Reading a nanobody interface against a PD-(D/E)XK nuclease superfamily protein

The target is a PD-(D/E)XK nuclease superfamily protein from Halanaerobium, and the binder is a nanobody; each chain is numbered sequentially from its first residue.

Target sequence: MTEAEMVKICYDKFKVNNNYKNIIREVPFLSRSIDMVLVTHKNEIVSIEFKLKNWKQAIKQALDHKNGADRAYICMPEPPTGFNKLFIEELKERGIGLIEFNPADDAINFIIEAEKNDNRWFPNINSLKDIVNRIANKKIFAI

Starting nanobody sequence: QVQLQESGGGLVQPGGSLRLSCAASGTILSYSTTGWYRQAPGKERELVASIKPSGSTNYAESVEGRFTISRDNVKNTLYLQMNSLKPEDTAMYYCRDFMAFSWGQGTQVTVSS

Co-folded model of the target and the binder:
Amino acid sequence: MTEAEMVKICYDKFKVNNNYKNIIREVPFLSRSIDMVLVTHKNEIVSIEFKLKNWKQAIKQALDHKNGADRAYICMPEPPTGFNKLFIEELKERGIGLIEFNPADDAINFIIEAEKNDNRWFPNINSLKDIVNRIANKKIFAI
Amino acid sequence: QVQLQESGGGLVQPGGSLRLSCAASGTILSYSTTGWYRQAPGKERELVASIKPSGSTNYAESVEGRFTISRDNVKNTLYLQMNSLKPEDTAMYYCRDFMAFSWGQGTQVTVSS
């Protein structure tokens, strides 16, 4: 299974779930691209970074997301030996959530809740919220 | 929006049975892991039983052999059949769709002689 295949499966499942009013892939932010953004009905911006194995890089990327997202998650398949203890400790210390993906049945399980981020970076760029709203407005009009 | 509505709780004597239901709207229960949690007074919420999209089930050790989780995909409803009930099963029972961190209002189960 590739990372892109996991992202597509998750996107399709989130799309039919009414917990979220918008789901957007490949959202430009801070000269990078966020793999997926979920927008809740209370207008919370939830970012998801997808990785197959490299949890250290996933944390670095999720920390970058916290400059704009209300909550930041990492989505990974669980390793055969279980998730690394240091990974779990870093997630909890930094307030990053965890979504487990199960490739056997394509199940998506939120297992660690992300903390709400109160310290978003804002001064010299469009906020992630503004970027997401612009993308969502284009999608609505195109349909 | 997703709504999860639990029902079927009540007062029952030890050794009795109850069947809990969770009617869902705005989500497809067969599309994700779903399950039942319980919270007794003064205790943390604990997972009781879960069912995967595949139909595979998992149970807390304290309820295995006595409780059965099932899902009706046509009615989009999750069930918990509770047999051989004990006083320690007394708790508020909640259903959950694992695709989010959200909870219903719960249904109270009280087992007392």

Every structure and every binding outcome described here was computed, not measured in a laboratory.

The first candidate carried F98L/F101H. The prediction was that, with this pair engineered into the binder, the target would find it a tighter partner than the starting design. Both residues sit in CDR3. L98 kept what F98 had: contact with the target's N109 and a backbone-to-backbone hydrogen bond with F110. At 101, the phenylalanine had rested on target residues F110, I111, I112 and E113; the histidine touched only F110 and E113, but added a hydrogen bond to E113. That polar contact may have helped, though the two replacements were not separated. Both were carried forward into the working design.

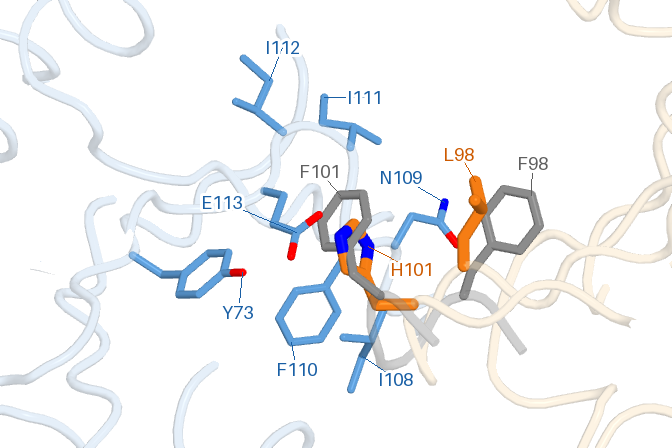
Close-up of F98L/F101H with target residues N109, F110 and E113 among those drawn; the old side chains are gray, the new ones orange and the target's residues blue. The close-ups each come from a single predicted structure, whose polar contacts are dashed; a bond that most other predictions lack is treated as absent in the text.

The next candidate was T33P/S54T. Predicted binding verdict for the pair: much worsened relative to the working design. T33, in CDR1, had hydrogen-bonded to the target's N109 through both its backbone and its side chain, while S54, in CDR2, only grazed D105. The model of the new complex was too uncertain for its contacts to be read. Proline has no side-chain hydroxyl and cannot donate a backbone hydrogen bond, so loss of the N109 contacts is a plausible cause, but S54T was changed at the same time. The working design stayed as it was.

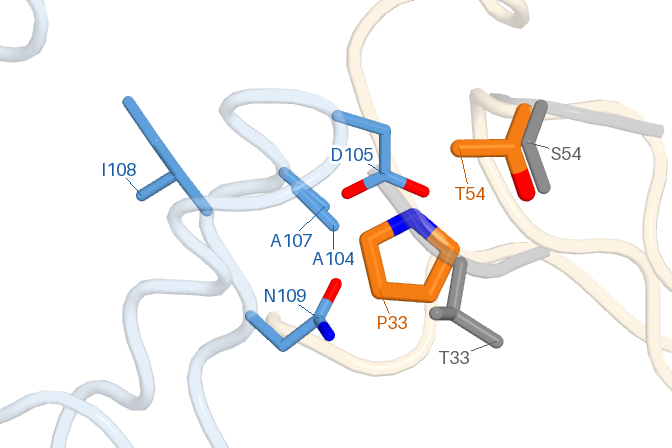
Close-up of T33P/S54T laid onto the earlier design's pose, with target residues D105 and N109 among those drawn.

H101D was tried alone. The binder bearing it was predicted to underperform the working design by a wide margin. H101 had touched the target's F110 and hydrogen-bonded to E113; no trustworthy placement emerged for the aspartate. Since aspartate and glutamate are both normally negative, repulsion between D101 and E113 probably contributed. H101 was retained.

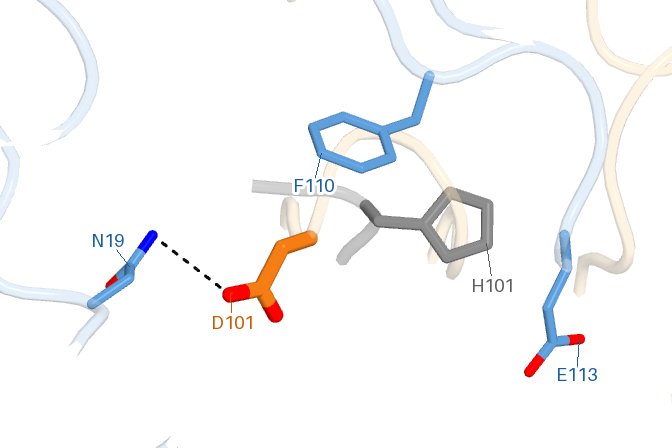
Close-up of H101D with target residues N19, F110 and E113.

The same position was then changed to isoleucine, H101I. Incorporating it was predicted to boost affinity over the working design. The binder shifted on the target, and I101 gave up the hydrogen bond to E113. Its side chain now lay against V46, Y73 and F110, while its backbone hydrogen-bonded to Y20. Elsewhere, K52 in CDR2 formed a salt bridge with D105, and D97 in CDR3 gained a hydrogen bond to N19. A greasy side chain plausibly suits this largely nonpolar and aromatic patch, although the shift in pose changed other contacts too. H101I joined the working design.

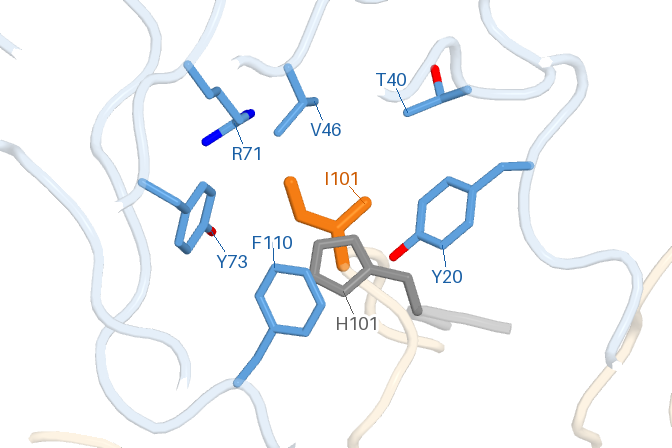
Close-up of H101I, with the old binder laid onto the new pose and target residues Y20, V46, Y73 and F110 among those drawn.

Next came Y31K/T33L, both in CDR1. With these replacements, the complex was predicted to form far less readily than that of the working design. Y31 had rested on the target's V16, whereas K31 made only marginal contact with V16 and N17. Position 33 was weakly engaged before and after: threonine brushed A107 and N109, leucine A107 and I108. G26 also lost its backbone hydrogen bond to N18, even as E44 gained a salt bridge with K92. The weaker contact at 31 may be part of the reason, but the pair leaves the blame unassigned. Neither replacement was kept.

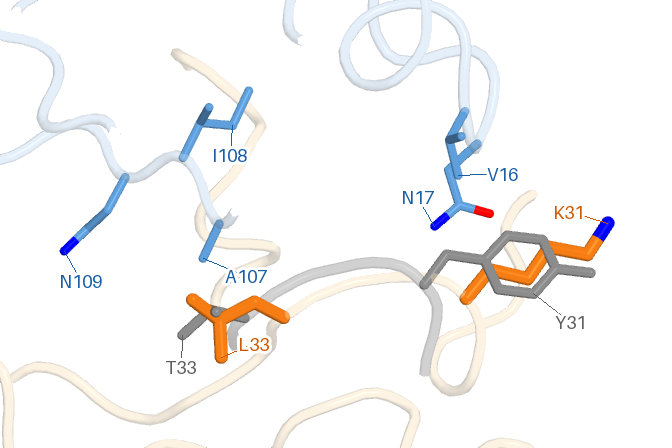
Close-up of Y31K/T33L with target residues V16, N17, A107, I108 and N109.

The candidate G26V/D97G followed. Scoring it suggested much poorer predicted binding than the working design. G26, in CDR1, had used its backbone to hydrogen-bond to the target's N18; D97, in CDR3, had used its side chain to hydrogen-bond to N17 and N19. The new complex was not modelled reliably enough to show what replaced them. Glycine at 97 has no side chain with which to make those hydrogen bonds, a likely handicap, though the added bulk of V26 could also have mattered. The working design was unchanged.

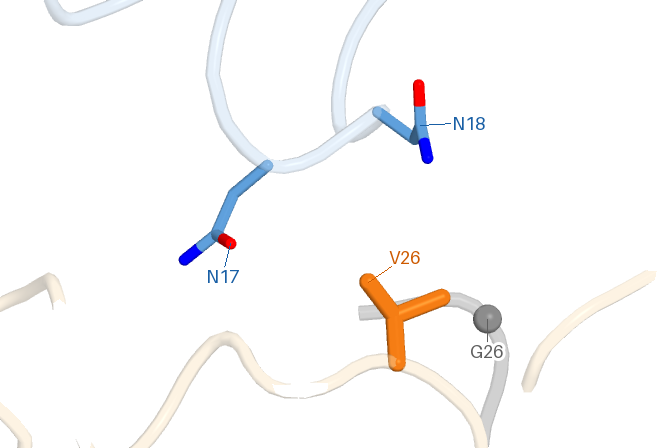
Close-up of G26V laid onto the earlier design's pose, with target residues N17 and N18.

T33N/M99S was the next pair. It was predicted that, with these engineered into the binder, the target would find it a tighter partner than the working design. In CDR1, T33 had merely skimmed A107 and N109; N33 lay against N109 and hydrogen-bonded to it. In CDR3, S99 kept the backbone hydrogen bond to Y20 and the contact with I108 but lost M99's contact with K13. R96 also gained a salt bridge with E113. The amide side chain of N33, well suited to hydrogen bonding with another asparagine, offers a reasonable explanation, but M99S was not isolated. Both replacements were carried forward.

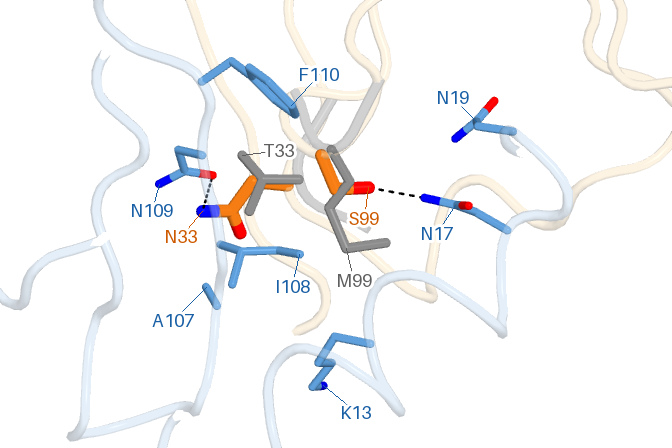
Close-up of T33N/M99S with target residues K13, I108 and N109 among those drawn.

The following candidate was Y31F/I101H. Predicted binding verdict for the pair: much worsened relative to the working design. By this stage Y31 had no lasting contact with the target, whereas I101 was lodged against Y20, V46, Y73 and F110. Neither new side chain could be placed with confidence. Putting a polar histidine where isoleucine met a mostly nonpolar surface is the likelier problem, but that remains an inference from a paired change. The working design kept Y31 and I101.

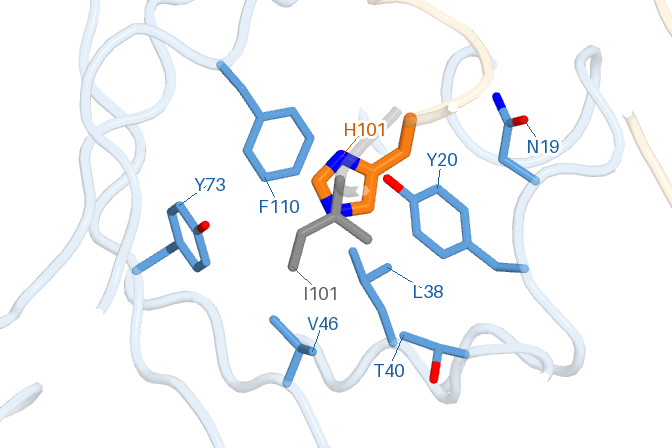
Close-up of I101H laid onto the earlier design's pose, with target residues Y20, V46, Y73 and F110 among those drawn.

Y31K/I101P came next. The binder bearing both was predicted to underperform the working design by a wide margin. K31 did reach the target's V16, but P101 touched only F110, losing Y20, V46 and Y73 along with the backbone hydrogen bond to Y20. R96 exchanged its salt bridge with E113 for a hydrogen bond to the backbone of F110. Proline's inability to donate a backbone hydrogen bond and its smaller contact probably hurt, though Y31K was present too. Both were set aside.

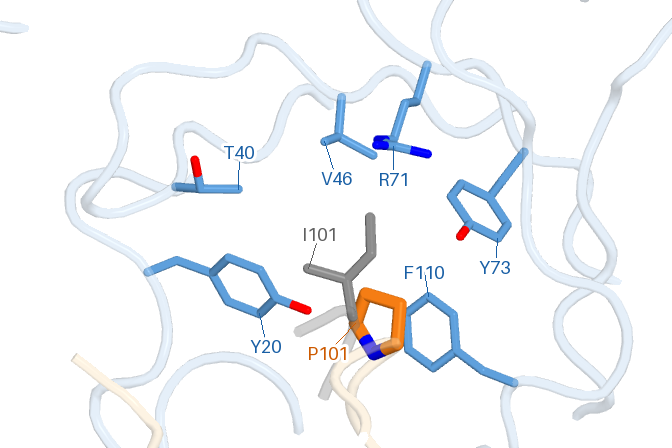
Close-up of I101P with target residues Y20, V46, Y73 and F110 among those drawn.

In CDR3, R96K/D97V was tried. Incorporating the pair was predicted to reduce affinity greatly relative to the working design. R96 had formed a salt bridge with the target's E113, but K96 only skimmed F110. D97 had hydrogen-bonded to N17 and N19, while V97 made slight contact with N19 alone. Valine's nonpolar side chain cannot replace aspartate's hydrogen bonds, and lysine, despite keeping the positive charge, did not keep the salt bridge. Their separate costs are unknown. The working design retained R96 and D97.

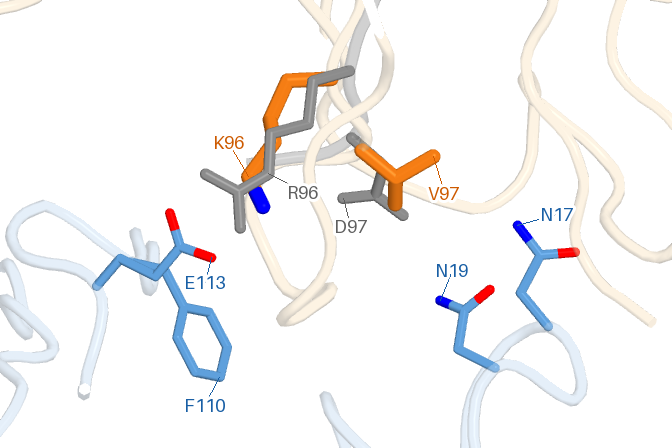
Close-up of R96K/D97V with target residues N17, N19, F110 and E113.

The next candidate, Y31R/L98M, paired a CDR1 change with one in CDR3. With it, the complex was predicted to form more readily than that of the working design. Y31 had made no steady contact; R31 rested on the target's V16 and N17. M98 simply preserved L98's contact with N109 and its backbone pairing with F110. The new contact at 31 is the clearer structural gain, perhaps owing to arginine's long side chain, but the contribution of M98 cannot be excluded. Both entered the working design.

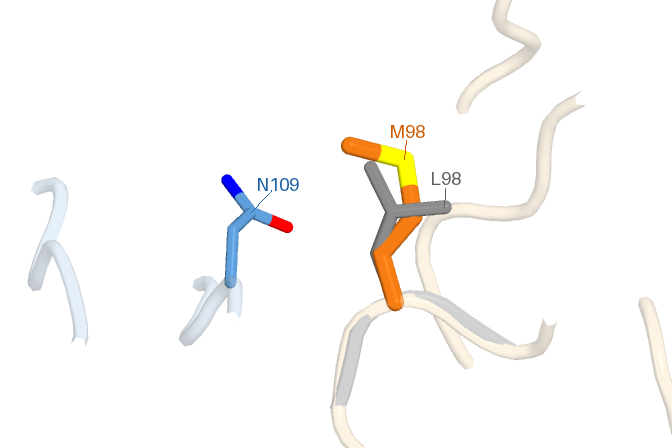
Close-up of L98M with target residue N109.

A100V was a single replacement in CDR3. Scoring it suggested much poorer predicted binding than the working design. Alanine and valine both lay against the target's N19, so the local contact does not explain the drop. Around it, however, T27 lost its hydrogen bonds to N17, and V2 moved from N18 to a backbone hydrogen bond with N19. Valine's extra bulk may have disturbed the fit of its neighbors. A100 was kept.

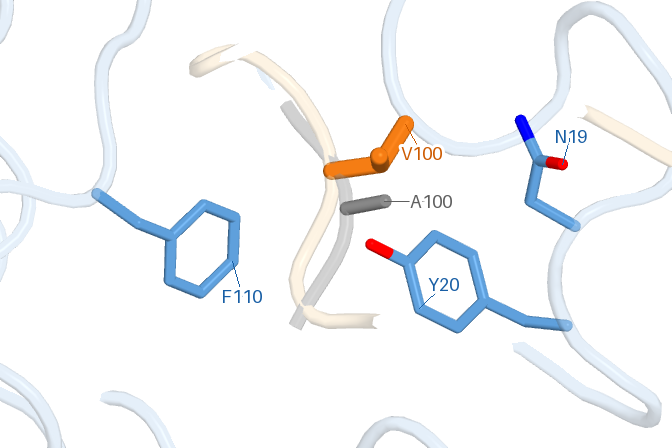
Close-up of A100V with target residues N19, Y20 and F110.

K52V/I101L joined a CDR2 change to another at position 101. It was predicted that, with both engineered into the binder, the target would find it a much looser partner than the working design. K52 had formed a salt bridge with D105, which V52 only brushed. L101 still lay against Y20, V46, Y73 and F110, but its backbone hydrogen bond to Y20 was gone. Loss of the charge pairing at D105 is a sensible suspect, though I101L may share the cost. Neither was adopted.

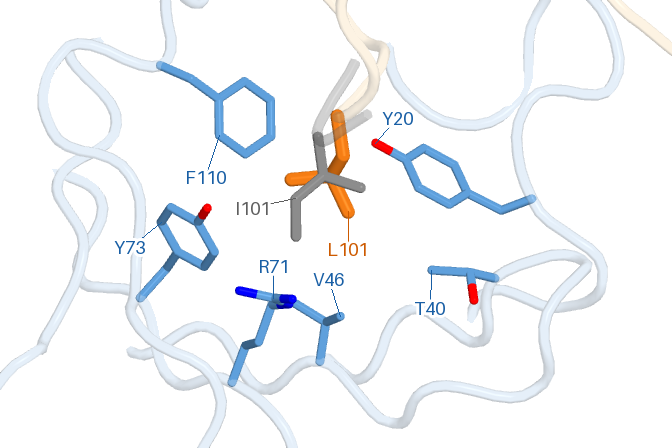
Close-up of I101L with target residues Y20, V46, Y73 and F110 among those drawn.

The next candidate was G26S/S99Y. Predicted binding verdict for the pair: worsened relative to the working design. S26 lost the slight contact that G26 had made with N17 and N18. Y99 kept the backbone hydrogen bond to Y20 and touched K13, V16 and I108, more of the target than S99 had reached. Yet T27 again lost its hydrogen bonds to N17. The larger tyrosine may have gained local contact at its neighbors' expense, but the pair does not settle this. The working design stood.

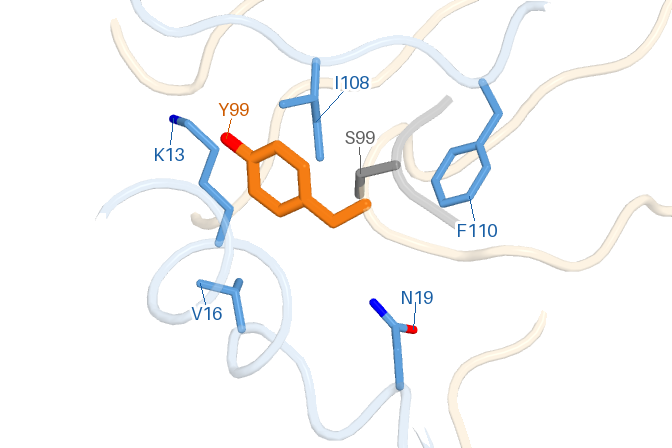
Close-up of S99Y with target residues K13, V16 and I108 among those drawn.

N33S/D97K was tried next. The binder bearing it was predicted to underperform the working design by a wide margin. N33 had hydrogen-bonded to the target's N109, and D97 to N17 and N19; the new model was too unsure to reveal any substitutes. Lysine reverses the charge at 97, which may have upset the polar contacts there, but N33S was changed as well. Both original residues remained.

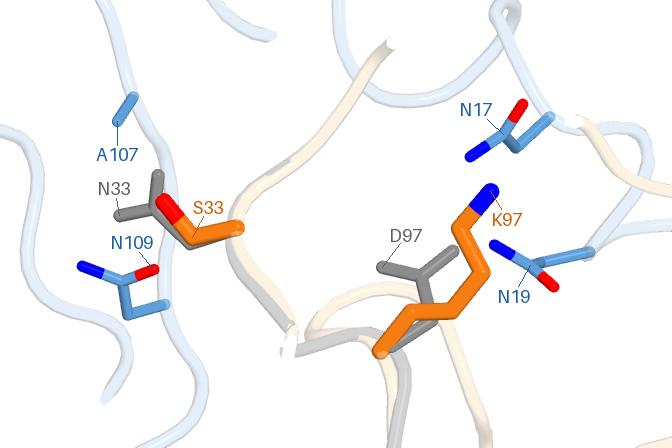
Close-up of N33S/D97K laid onto the earlier design's pose, with target residues N17, N19 and N109 among those drawn.

Last came N33T by itself. Incorporating it was predicted to reduce affinity relative to the working design. The hydrogen bond from N33 to N109 vanished, leaving T33 in only light contact with A107 and N109. Because nothing else was changed, this comparison supports a favorable role for asparagine at 33, probably through that hydrogen bond. N33 was kept.

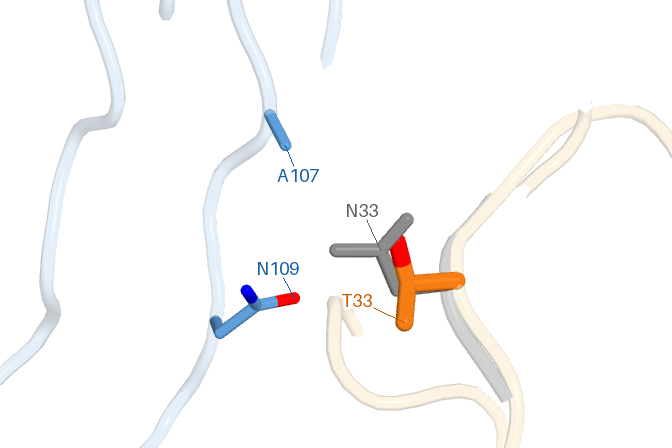
Close-up of N33T with target residues A107 and N109.

The best design overall was therefore the one carrying Y31R, T33N, F98M, M99S and F101I relative to the start, and it was predicted to bind far better than the starting nanobody.

Final nanobody sequence: QVQLQESGGGLVQPGGSLRLSCAASGTILSRSNTGWYRQAPGKERELVASIKPSGSTNYAESVEGRFTISRDNVKNTLYLQMNSLKPEDTAMYYCRDMSAISWGQGTQVTVSS

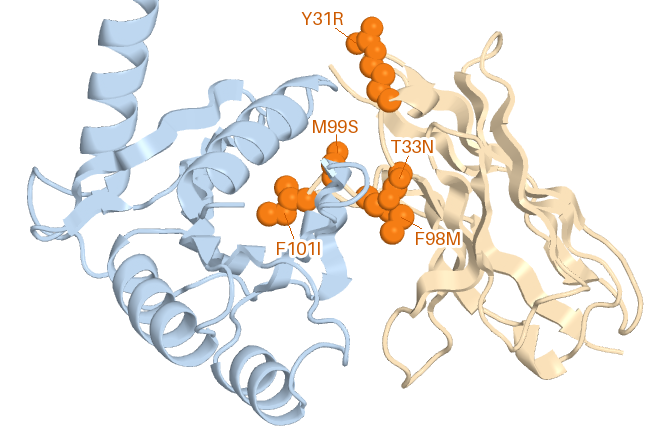
The whole final complex, with the target in pale blue, the binder in pale orange and the side chains that differ from the start shown as orange spheres.

For this target, the predictions favor a binder whose CDR3 places isoleucine at 101 against Y20, V46, Y73 and F110. Aspartate there fared badly alone; histidine, proline and leucine did so only in pairs. They also favor asparagine at 33, facing N109, and a small alanine at 100, beside N19. Aspartate at 97 suits the asparagines N17 and N19, and every departure from it fared far worse, though always with a second change. Positive side chains at 52 and 96 match the acidic D105 and E113, with arginine apparently preferable to lysine at 96. Arginine at 31 accompanied an improvement, whereas lysine there did not, so charge alone is not the lesson. At 98, a nonpolar side chain preserved the contact with N109. Serine at 99 and glycine at 26 are reasonable choices to retain, but their individual effects remain unresolved. The predictions advise against adding bulk at 100, placing a negative charge at 101, or giving up the polar contacts to N17, N19 and N109.